The target is a flavin reductase-like domain-containing protein from Erwiniaceae, and the sequence shown may be a single domain of it.

Target sequence: MTRNAFIHALESGVTGINIIATAGSAGRAGAVVDTLTSVSADRKLLMICLHRDHPLCPIIEENRRFSINVLSEMQKPIAQAFSGPDAQKEGFERGHWTESAAGNLLLHGAIAGFDCQLYHQLALDSHVLLVGEVQTVHRHPGMPLAKQARHYVLIQRDQP

Starting binder sequence: MDEFESEFERFQKLKQAMQKEVKEKIEKEFKKKGFSDEEIQQFLAAADKIANKIAAKMLAEQN

Structure prediction before any mutation:
């Protein structure tokens, strides 16, 4: 193992798997993200972070919108497609995507879908913080797709 | 200093630099728009939750 013990310890927690997607005048694009957090429930704001050179950054900036799709355990192939070669073709072909009223692409079967307008973009030296204002939320029953220590893991609910 | 302590110091420096930059930009931009101090703290708290993940990714990219 070439990784140091400190970074390995930081990765010990369980992380859900999300797909950010955008569509509009700059075209469609998508990627796996794991930096989603809530900013304000009252204002319906979410925040994500991308490396400043990420190809999605200029596309989202032009489209002024994005969706966040929280994957179910049954959607691992979609996450793998967006993480592999030819991601933009394979990721969108592997899933069933529909256009929302706001013009975003939403993934059918995701346990949560956040249909967002771009509220703020905050450029840092190495990263961009994207704040989305949630227009609508979509829900689907299911167990979440998850990773722990870079491995896909199964989540089982505690006793009924 | 052993390798673990050096990595921890690098992690903390990366995280603190990001936190400082975020705080300065959020306070400047959001004060001009009339956001309350409480609302600004909500944005800063959200950014702190992300900062650990980003600092870890930046450290891993250096190795």
């Amino acid at each position: 193992m070439t990784r140091n013990a400190f970074i390995h310890a930081l990765e010990s927690g369980v992380t859900g798997i999300n797909i950010i997607a955008t569509a509009g005048s700059a075209g469609r694009a998508g990627a796996v993200v794991d930096t989603l957090t809530s900013v304000s429930a009252d204002r319906k704001l979410l925040m994500i972070c991308l490396h400043r050179d990420h190809p999605l950054c200029p596309i989202i900036e032009e489209n002024r919108r994005f969706s966040i799709n929280v994957l179910s355990e049954m959607q691992k192939p979609i996450a793998q497609a967006f993480s592999g070669p030819d991601a933009q073709k394979e990721g969108f072909e592997r899933g069933h995507w529909t256009e929302s009223a706001a013009g975003n692409l939403l993934l059918h079967g995701a346990i949560a879908g956040f249909d967002c307008q771009l509220y703020h973009q905050l450029a840092l030296d190495s990263h961009v913080l994207l704040v989305g204002e949630v227009q609508t939320v979509h829900r689907h029953p299911g167990m979440p797709l998850a990773k722990q220590a870079r491995h896909y893991v199964l989540i089982q609910r505690d006793q009924p | 200093m052993d390798e673990f302590e050096s990595e921890f110091e690098r992690f903390q420096k990366l995280k603190q630099a990001m936190q400082k930059e975020v705080k300065e930009k959020i306070e400047k931009e959001f004060k001009k728009k009339g956001f309350s101090d409480e609302e600004i703290q909500q944005f800063l708290a959200a950014a702190d939750k992300i900062a650990n993940k980003i600092a870890a990714k930046m450290l891993a990219e250096q190795n």

The site is a patch of strands and loops bordered by a helix near the target's N-terminus. The target's strands present Val39, Leu45, Met47, His120 and Leu122, its loops Asp34 and Arg43, and its helix Phe6 and Leu10. The binder is a 63-residue minibinder with two helices joined by a loop. All structures and outcomes here are computed, with nothing measured in a laboratory. Each design is made from, and compared with, the best design so far, and substitutions always refer to the binder.

What follows from changing Phe4 to Leu in the first helix?

Prediction: The calculation has no real preference, and the starting design stays. Leucine rests against the target's Phe6 as phenylalanine does, so this contact does not appear to need an aromatic ring.

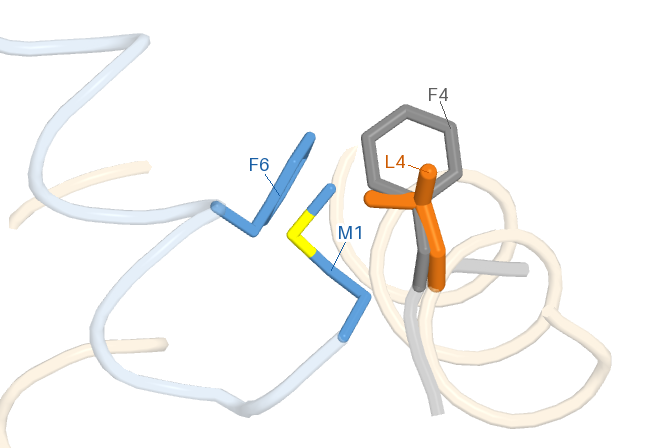
Phe4 to Leu near the target's Met1 and Phe6, with the old side chain gray, the new one orange and target residues blue. Dashes in these pictures mark polar contacts in a single prediction; the text counts only contacts that most of the models share.

How does Lys49 to Gln, in the second helix, fare?

Prediction: It is neither favored nor disfavored, and is not kept. Both side chains only graze the target's Thr37, so removing the positive charge gains no new partner.

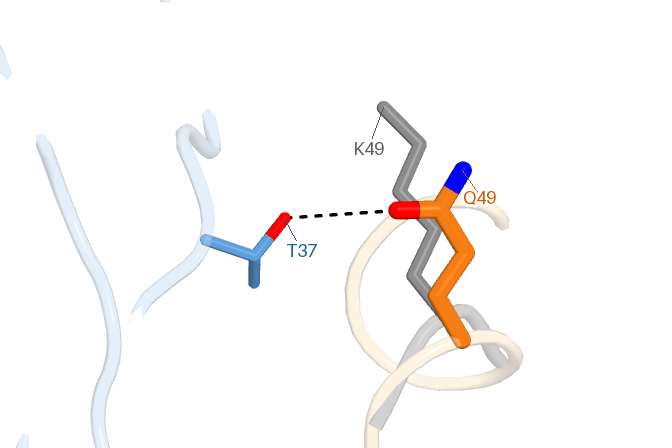
Lys49 to Gln beside the target's Thr37.

What about Phe43 to Tyr, also in the second helix?

Prediction: This design is favored by the calculation and becomes the best design so far. Phenylalanine lies against the target's Val39, Leu45 and Val131. Tyrosine keeps both valine contacts and adds a hydrogen bond to the target's His120. A ring tipped with a hydroxyl plausibly suits a hydrophobic patch with a polar edge.

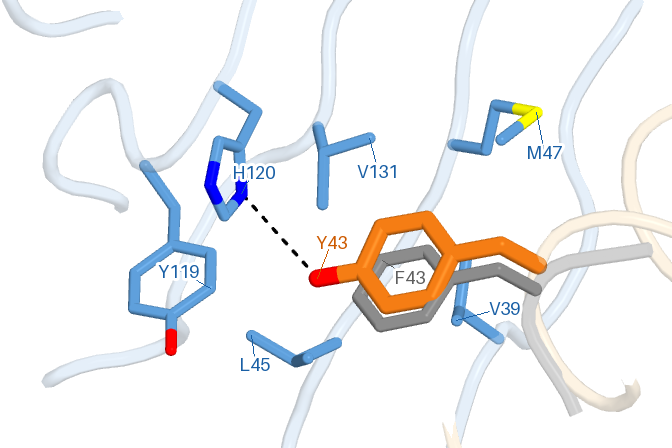
Phe43 to Tyr among the target's Val39, Leu45, His120 and Val131.

With Tyr43 in place, what comes of Phe11 to Ile, Phe35 to Glu and Lys49 to Glu together?

Prediction: The calculation strongly favors this design, and all three substitutions are carried forward. In the binder's loop, Phe35 only brushes the target's Tyr119, whereas Glu35 forms a salt bridge with the target's Arg43 and a hydrogen bond with its His120. Glu49 turns a glancing contact with the target's Thr37 into a hydrogen bond. In the first helix, Ile11 gives up the packing that Phe11 has with the target's Phe6 and Leu10. The new polar pairings are a likely source of the gain, but no single substitution can be credited.

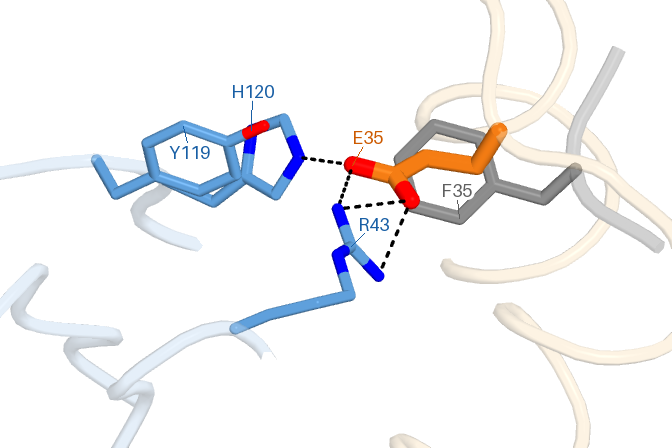
Phe35 to Glu near the target's Arg43, Tyr119 and His120.

How does a design with Tyr43 to Asn, Ile54 to Tyr and Asn63 to Leu compare?

Prediction: It is heavily disfavored by the calculation and dropped. No reliable binding arrangement emerges, so only the old contacts offer clues. Asparagine is probably too small and polar to cover Tyr43's hydrophobic patch, and tyrosine may crowd the spot where Ile54 meets the target's Cys49 and His127. The terminal Asn63 has little contact to lose.

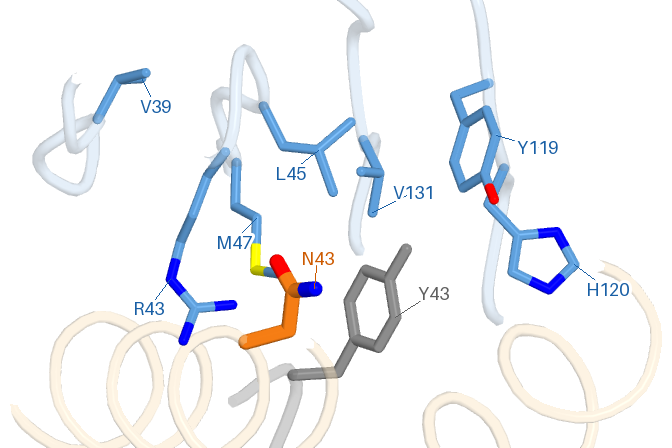
Tyr43 to Asn, with the target's Val39, Leu45, His120 and Val131.

What does Gln42 to Asn do in the second helix?

Prediction: The calculation is essentially indifferent, so Gln42 stays. Glutamine skims the target's Val39, Ser40 and Arg43. The shorter amide settles against Val39 without evident benefit.

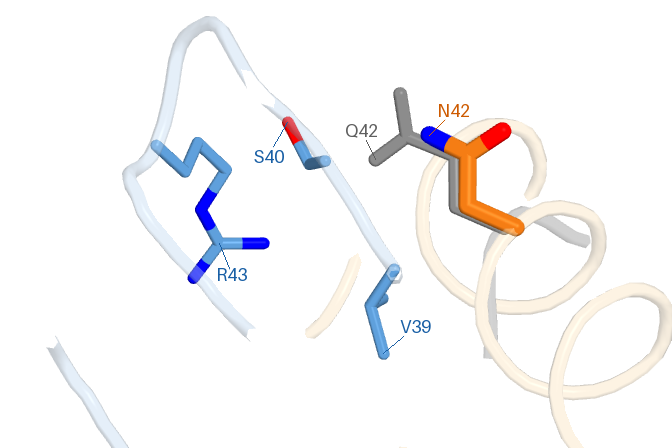
Gln42 to Asn near the target's Val39, Ser40 and Arg43.

What is the effect of combining Phe4 to Tyr, Lys57 to Tyr and Leu59 to Lys?

Prediction: The combination is disfavored by the calculation and set aside. Near the end of the second helix, Tyr57 cannot reproduce Lys57's salt bridge with the target's Asp34. Positions 4 and 59 both lose the target's Phe6, though Tyr4 still touches its Arg3 and Lys59 its Leu10. The lost charge pair and thinner hydrophobic packing could each contribute.

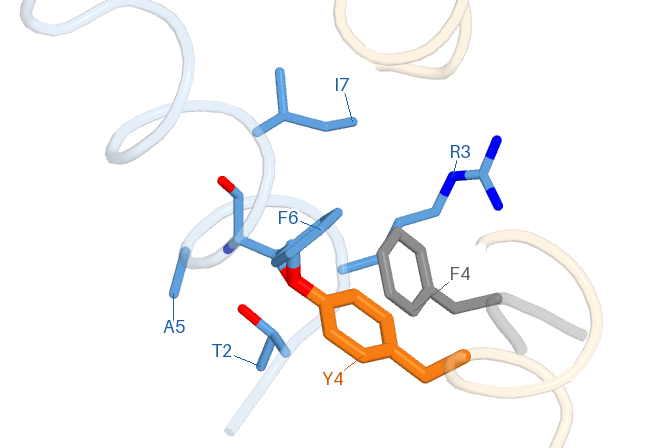
Phe4 to Tyr near the target's Arg3, Phe6 and Ile7.

And Lys25 to Trp with Phe30 to Leu and Glu49 to Asn?

Prediction: The calculation strongly disfavors this design, and it is discarded. Its placement on the target is too uncertain to show new contacts. In the best design so far, Lys25 lies along the target's Leu122 and hydrogen-bonds to the backbone of its Ala123, Phe30 rests on its His120, and Glu49 bonds to its Thr37. Any of these may be disturbed.

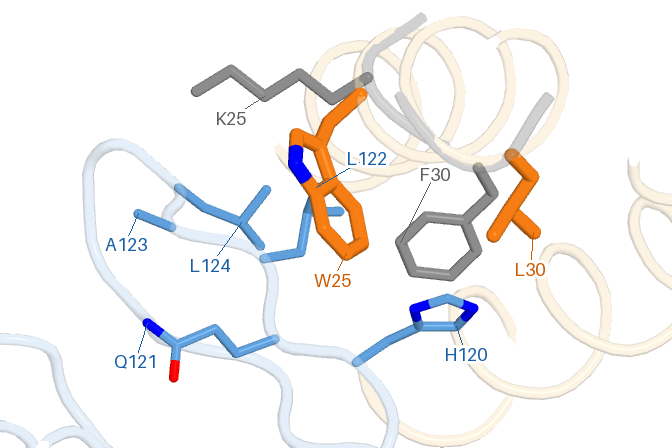
Lys25 to Trp and Phe30 to Leu, laid onto the earlier design's pose, along the target's His120 to Leu124.

What happens with Phe30 to Ile alone, in the first helix?

Prediction: Isoleucine is disfavored by the calculation, and Phe30 remains. Ile30 still touches the target's His120 and also reaches its Leu122, while the binder's Lys25 loses its packing on that leucine. The contacts give no clear explanation, but a broad nonpolar ring may fit the histidine better than a branched chain does.

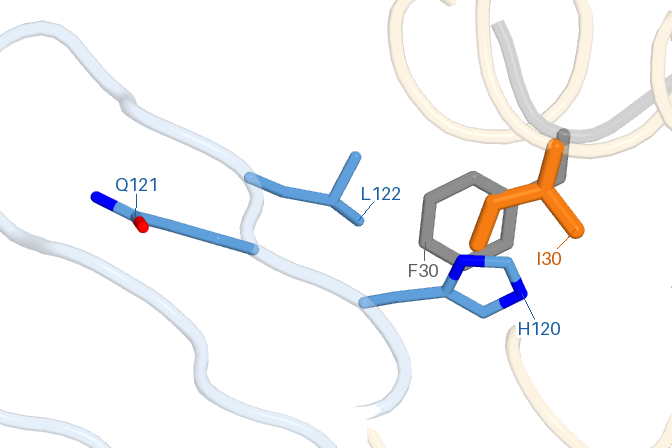
Phe30 to Ile beside the target's His120, Gln121 and Leu122.

How does Phe4 to Tyr fare by itself?

Prediction: It comes out about level in the calculation and is not adopted. Both rings contact the target's Arg3 and Phe6. The earlier setback involving Tyr4 therefore more likely comes from position 57, position 59 or the combination.

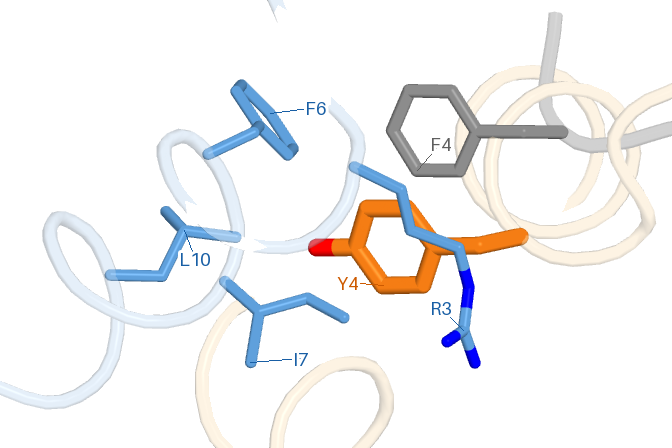
Phe4 to Tyr near the target's Arg3, Phe6, Ile7 and Leu10.

What does the calculation make of Phe8 to Glu, in the first helix?

Prediction: This substitution is sharply disfavored and is dropped. Neither residue holds a steady contact with the target, so direct contacts do not explain the result. Elsewhere, the binder's Phe4 loses the target's Phe6, and the binder's Met18 loses the target's Leu124 and His127. Phe8 may help position the first helix in a way that a charged side chain cannot.

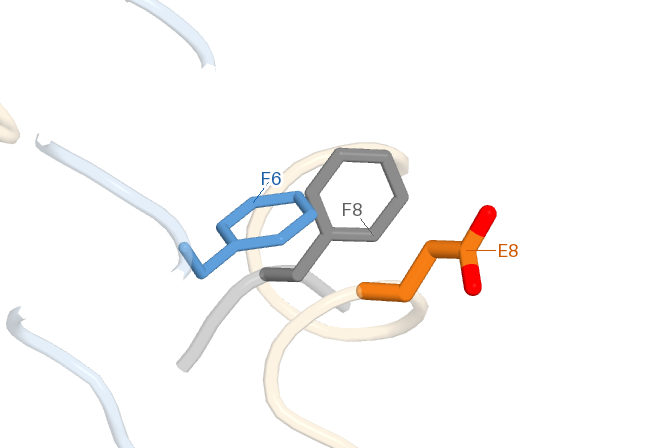
Phe8 to Glu near the target's Phe6, with the old binder laid onto the new pose.

What results from Glu29 to Gly, Ala60 to Glu and Glu61 to Tyr?

Prediction: The calculation disfavors this design, and none of it is kept. Glu60 retains a backbone hydrogen bond to the target's Arg150 but brings a negative charge close to the target's Glu11. Gly29 loses a faint contact with the target's Leu122 and may loosen the first helix. Either could outweigh Tyr61's closer packing on Arg150.

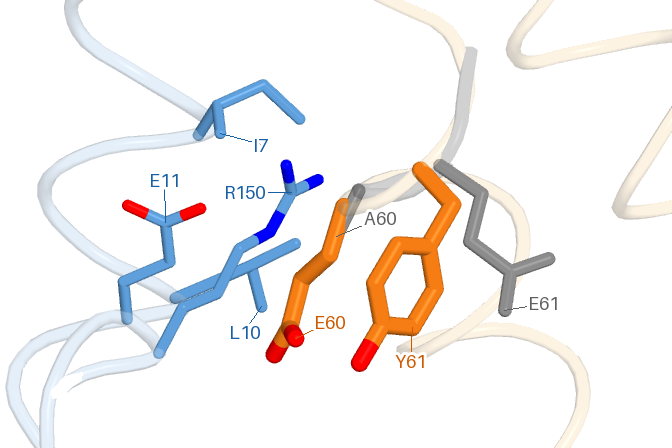
Ala60 to Glu and Glu61 to Tyr near the target's Glu11 and Arg150.

What about reversing a charge in the second helix, with Glu38 to Lys?

Prediction: The change is neutral in the calculation, and Glu38 stays. Neither side chain makes lasting contact with the target, which probably explains the tolerance.

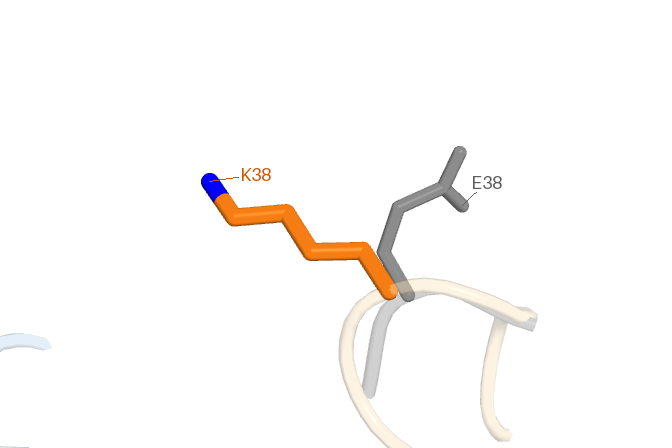
Glu38 to Lys, with no target residue close enough to be drawn.

How do Lys25 to Glu, Tyr43 to Glu and Ala47 to Pro perform together?

Prediction: They are strongly disfavored by the calculation and are not retained. No dependable pose is found, so the reasons are inferred. Glu25 cannot donate lysine's hydrogen bond to the target's backbone, and Glu43 would put a charge on a hydrophobic patch. Ala47 hardly reaches the target's Met47 and Leu129, but proline there could kink the second helix.

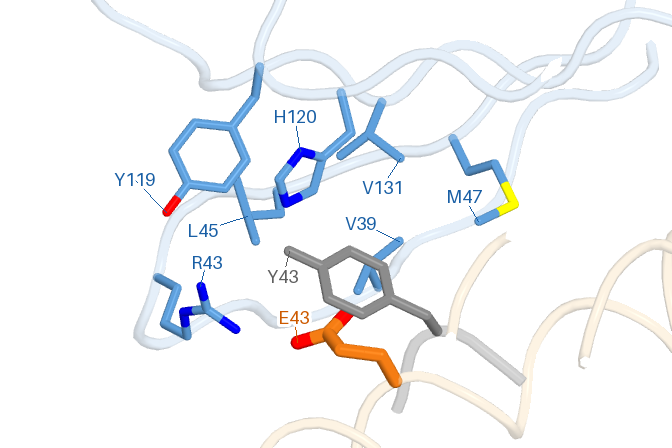
Tyr43 to Glu, laid onto the earlier design's pose, near the target's Val39, Leu45, His120 and Val131.

What follows from Phe30 to His, Lys33 to Arg and Lys57 to Arg?

Prediction: This design is disfavored by a wide margin and left behind. Arg57 preserves the salt bridge with the target's Asp34. However, His30 no longer holds the target's His120, and Arg33 trades that histidine for a hydrogen bond to the target's Tyr119. The binder's Glu35 and Tyr43 lose His120 as well, so the breakup of this cluster is a likely cause.

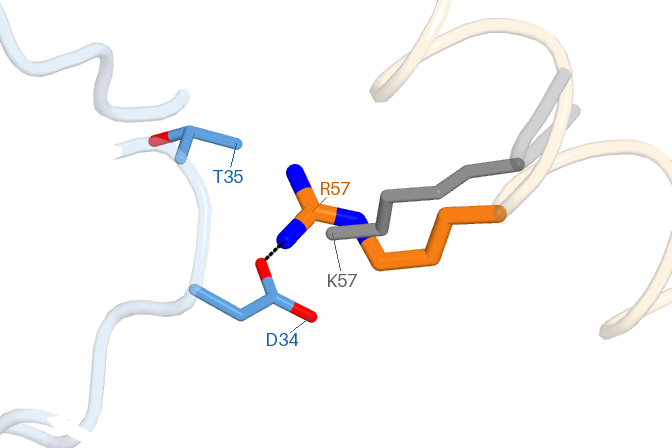
Lys57 to Arg beside the target's Asp34 and Thr35.

What comes of Glu35 to Tyr, Tyr43 to Leu and Ile54 to Gln?

Prediction: The calculation disfavors them by a large margin, so the best design so far is unchanged. The binder shifts on the target. Tyr35 spreads over the target's Val39, Leu45, Tyr119 and His120, keeping the hydrogen bond to His120 but losing the salt bridge to Arg43. Leu43 reaches only the target's Val39 and Met47, and Gln54 keeps just a trace of Ile54's packing on the target's Cys49 and His127. The new packing in the loop apparently cannot make up for these losses.

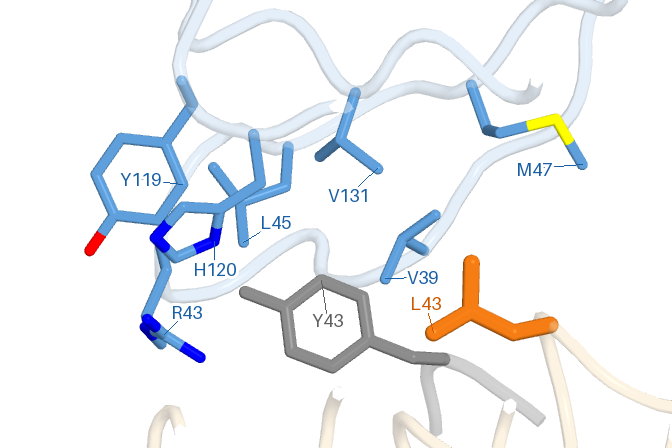
Tyr43 to Leu among the target's Val39, Leu45, Met47, His120 and Val131.

What is the outcome of Lys25 to Leu alone, in the first helix?

Prediction: Leucine is strongly disfavored by the calculation, and Lys25 stays. Both side chains lie against the target's Leu122, but only lysine hydrogen-bonds to the backbone of its Ala123. The binder's Met18 also loses the target's His127, and the binder's Glu21 stops packing on the target's Asp125. Lysine's long chain and terminal amine seem to anchor this stretch of helix, a reading consistent with the designs carrying Trp or Glu here.

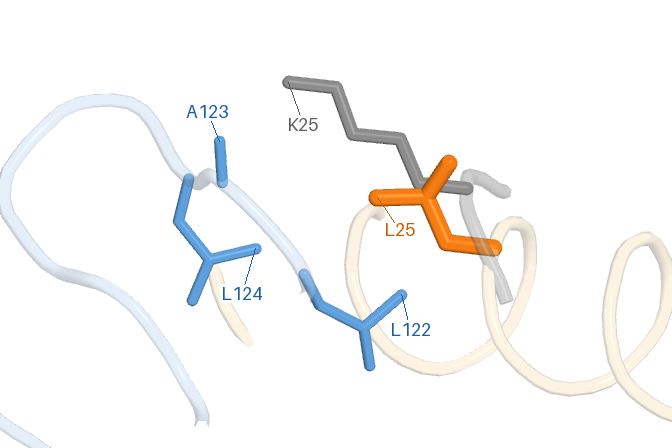
Lys25 to Leu beside the target's Leu122, Ala123 and Leu124.

The best design overall carries Phe11 to Ile, Phe35 to Glu, Phe43 to Tyr and Lys49 to Glu. The calculation strongly favors it over the starting design, and its interface is predicted with confidence.

Final binder sequence: MDEFESEFERIQKLKQAMQKEVKEKIEKEFKKKGESDEEIQQYLAAADEIANKIAAKMLAEQN

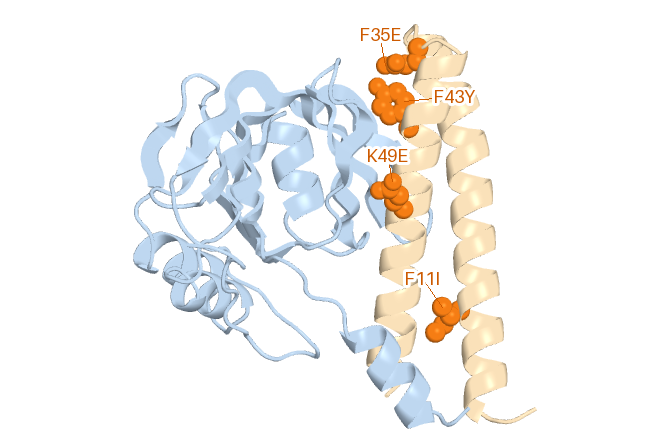
The whole final complex, with the target pale blue, the binder pale orange and side chains that differ from the start as orange spheres.

For this target, the predictions favor a hydrophobic center with matched polar groups around it. Single substitutions support tyrosine at binder position 43, over the target's Val39, Leu45, His120 and Val131; phenylalanine at 30, against its His120; lysine at 25, reaching its Ala123 backbone; and phenylalanine at 8, despite the lack of steady contact. The binder's Met18, Val22, Ile26, Ile50 and Ile54 supply further modelled nonpolar packing, though none is tested alone.

On the evidence of combined substitutions, the predictions also favor glutamate at binder position 35 for the target's Arg43 and His120, glutamate at 49 for its Thr37, a positive charge at 57 for its Asp34, and leucine at 59 for its Phe6 and Leu10. Binder positions 4, 38 and 42 tolerate the single changes tried. The predictions argue against a charge at position 8, losing the hydrogen bond at 25 or shrinking position 30. Less certainly, they discourage small or charged residues at 43, polar ones at 54, an acid beside the target's Glu11, and glycine or proline within the helices.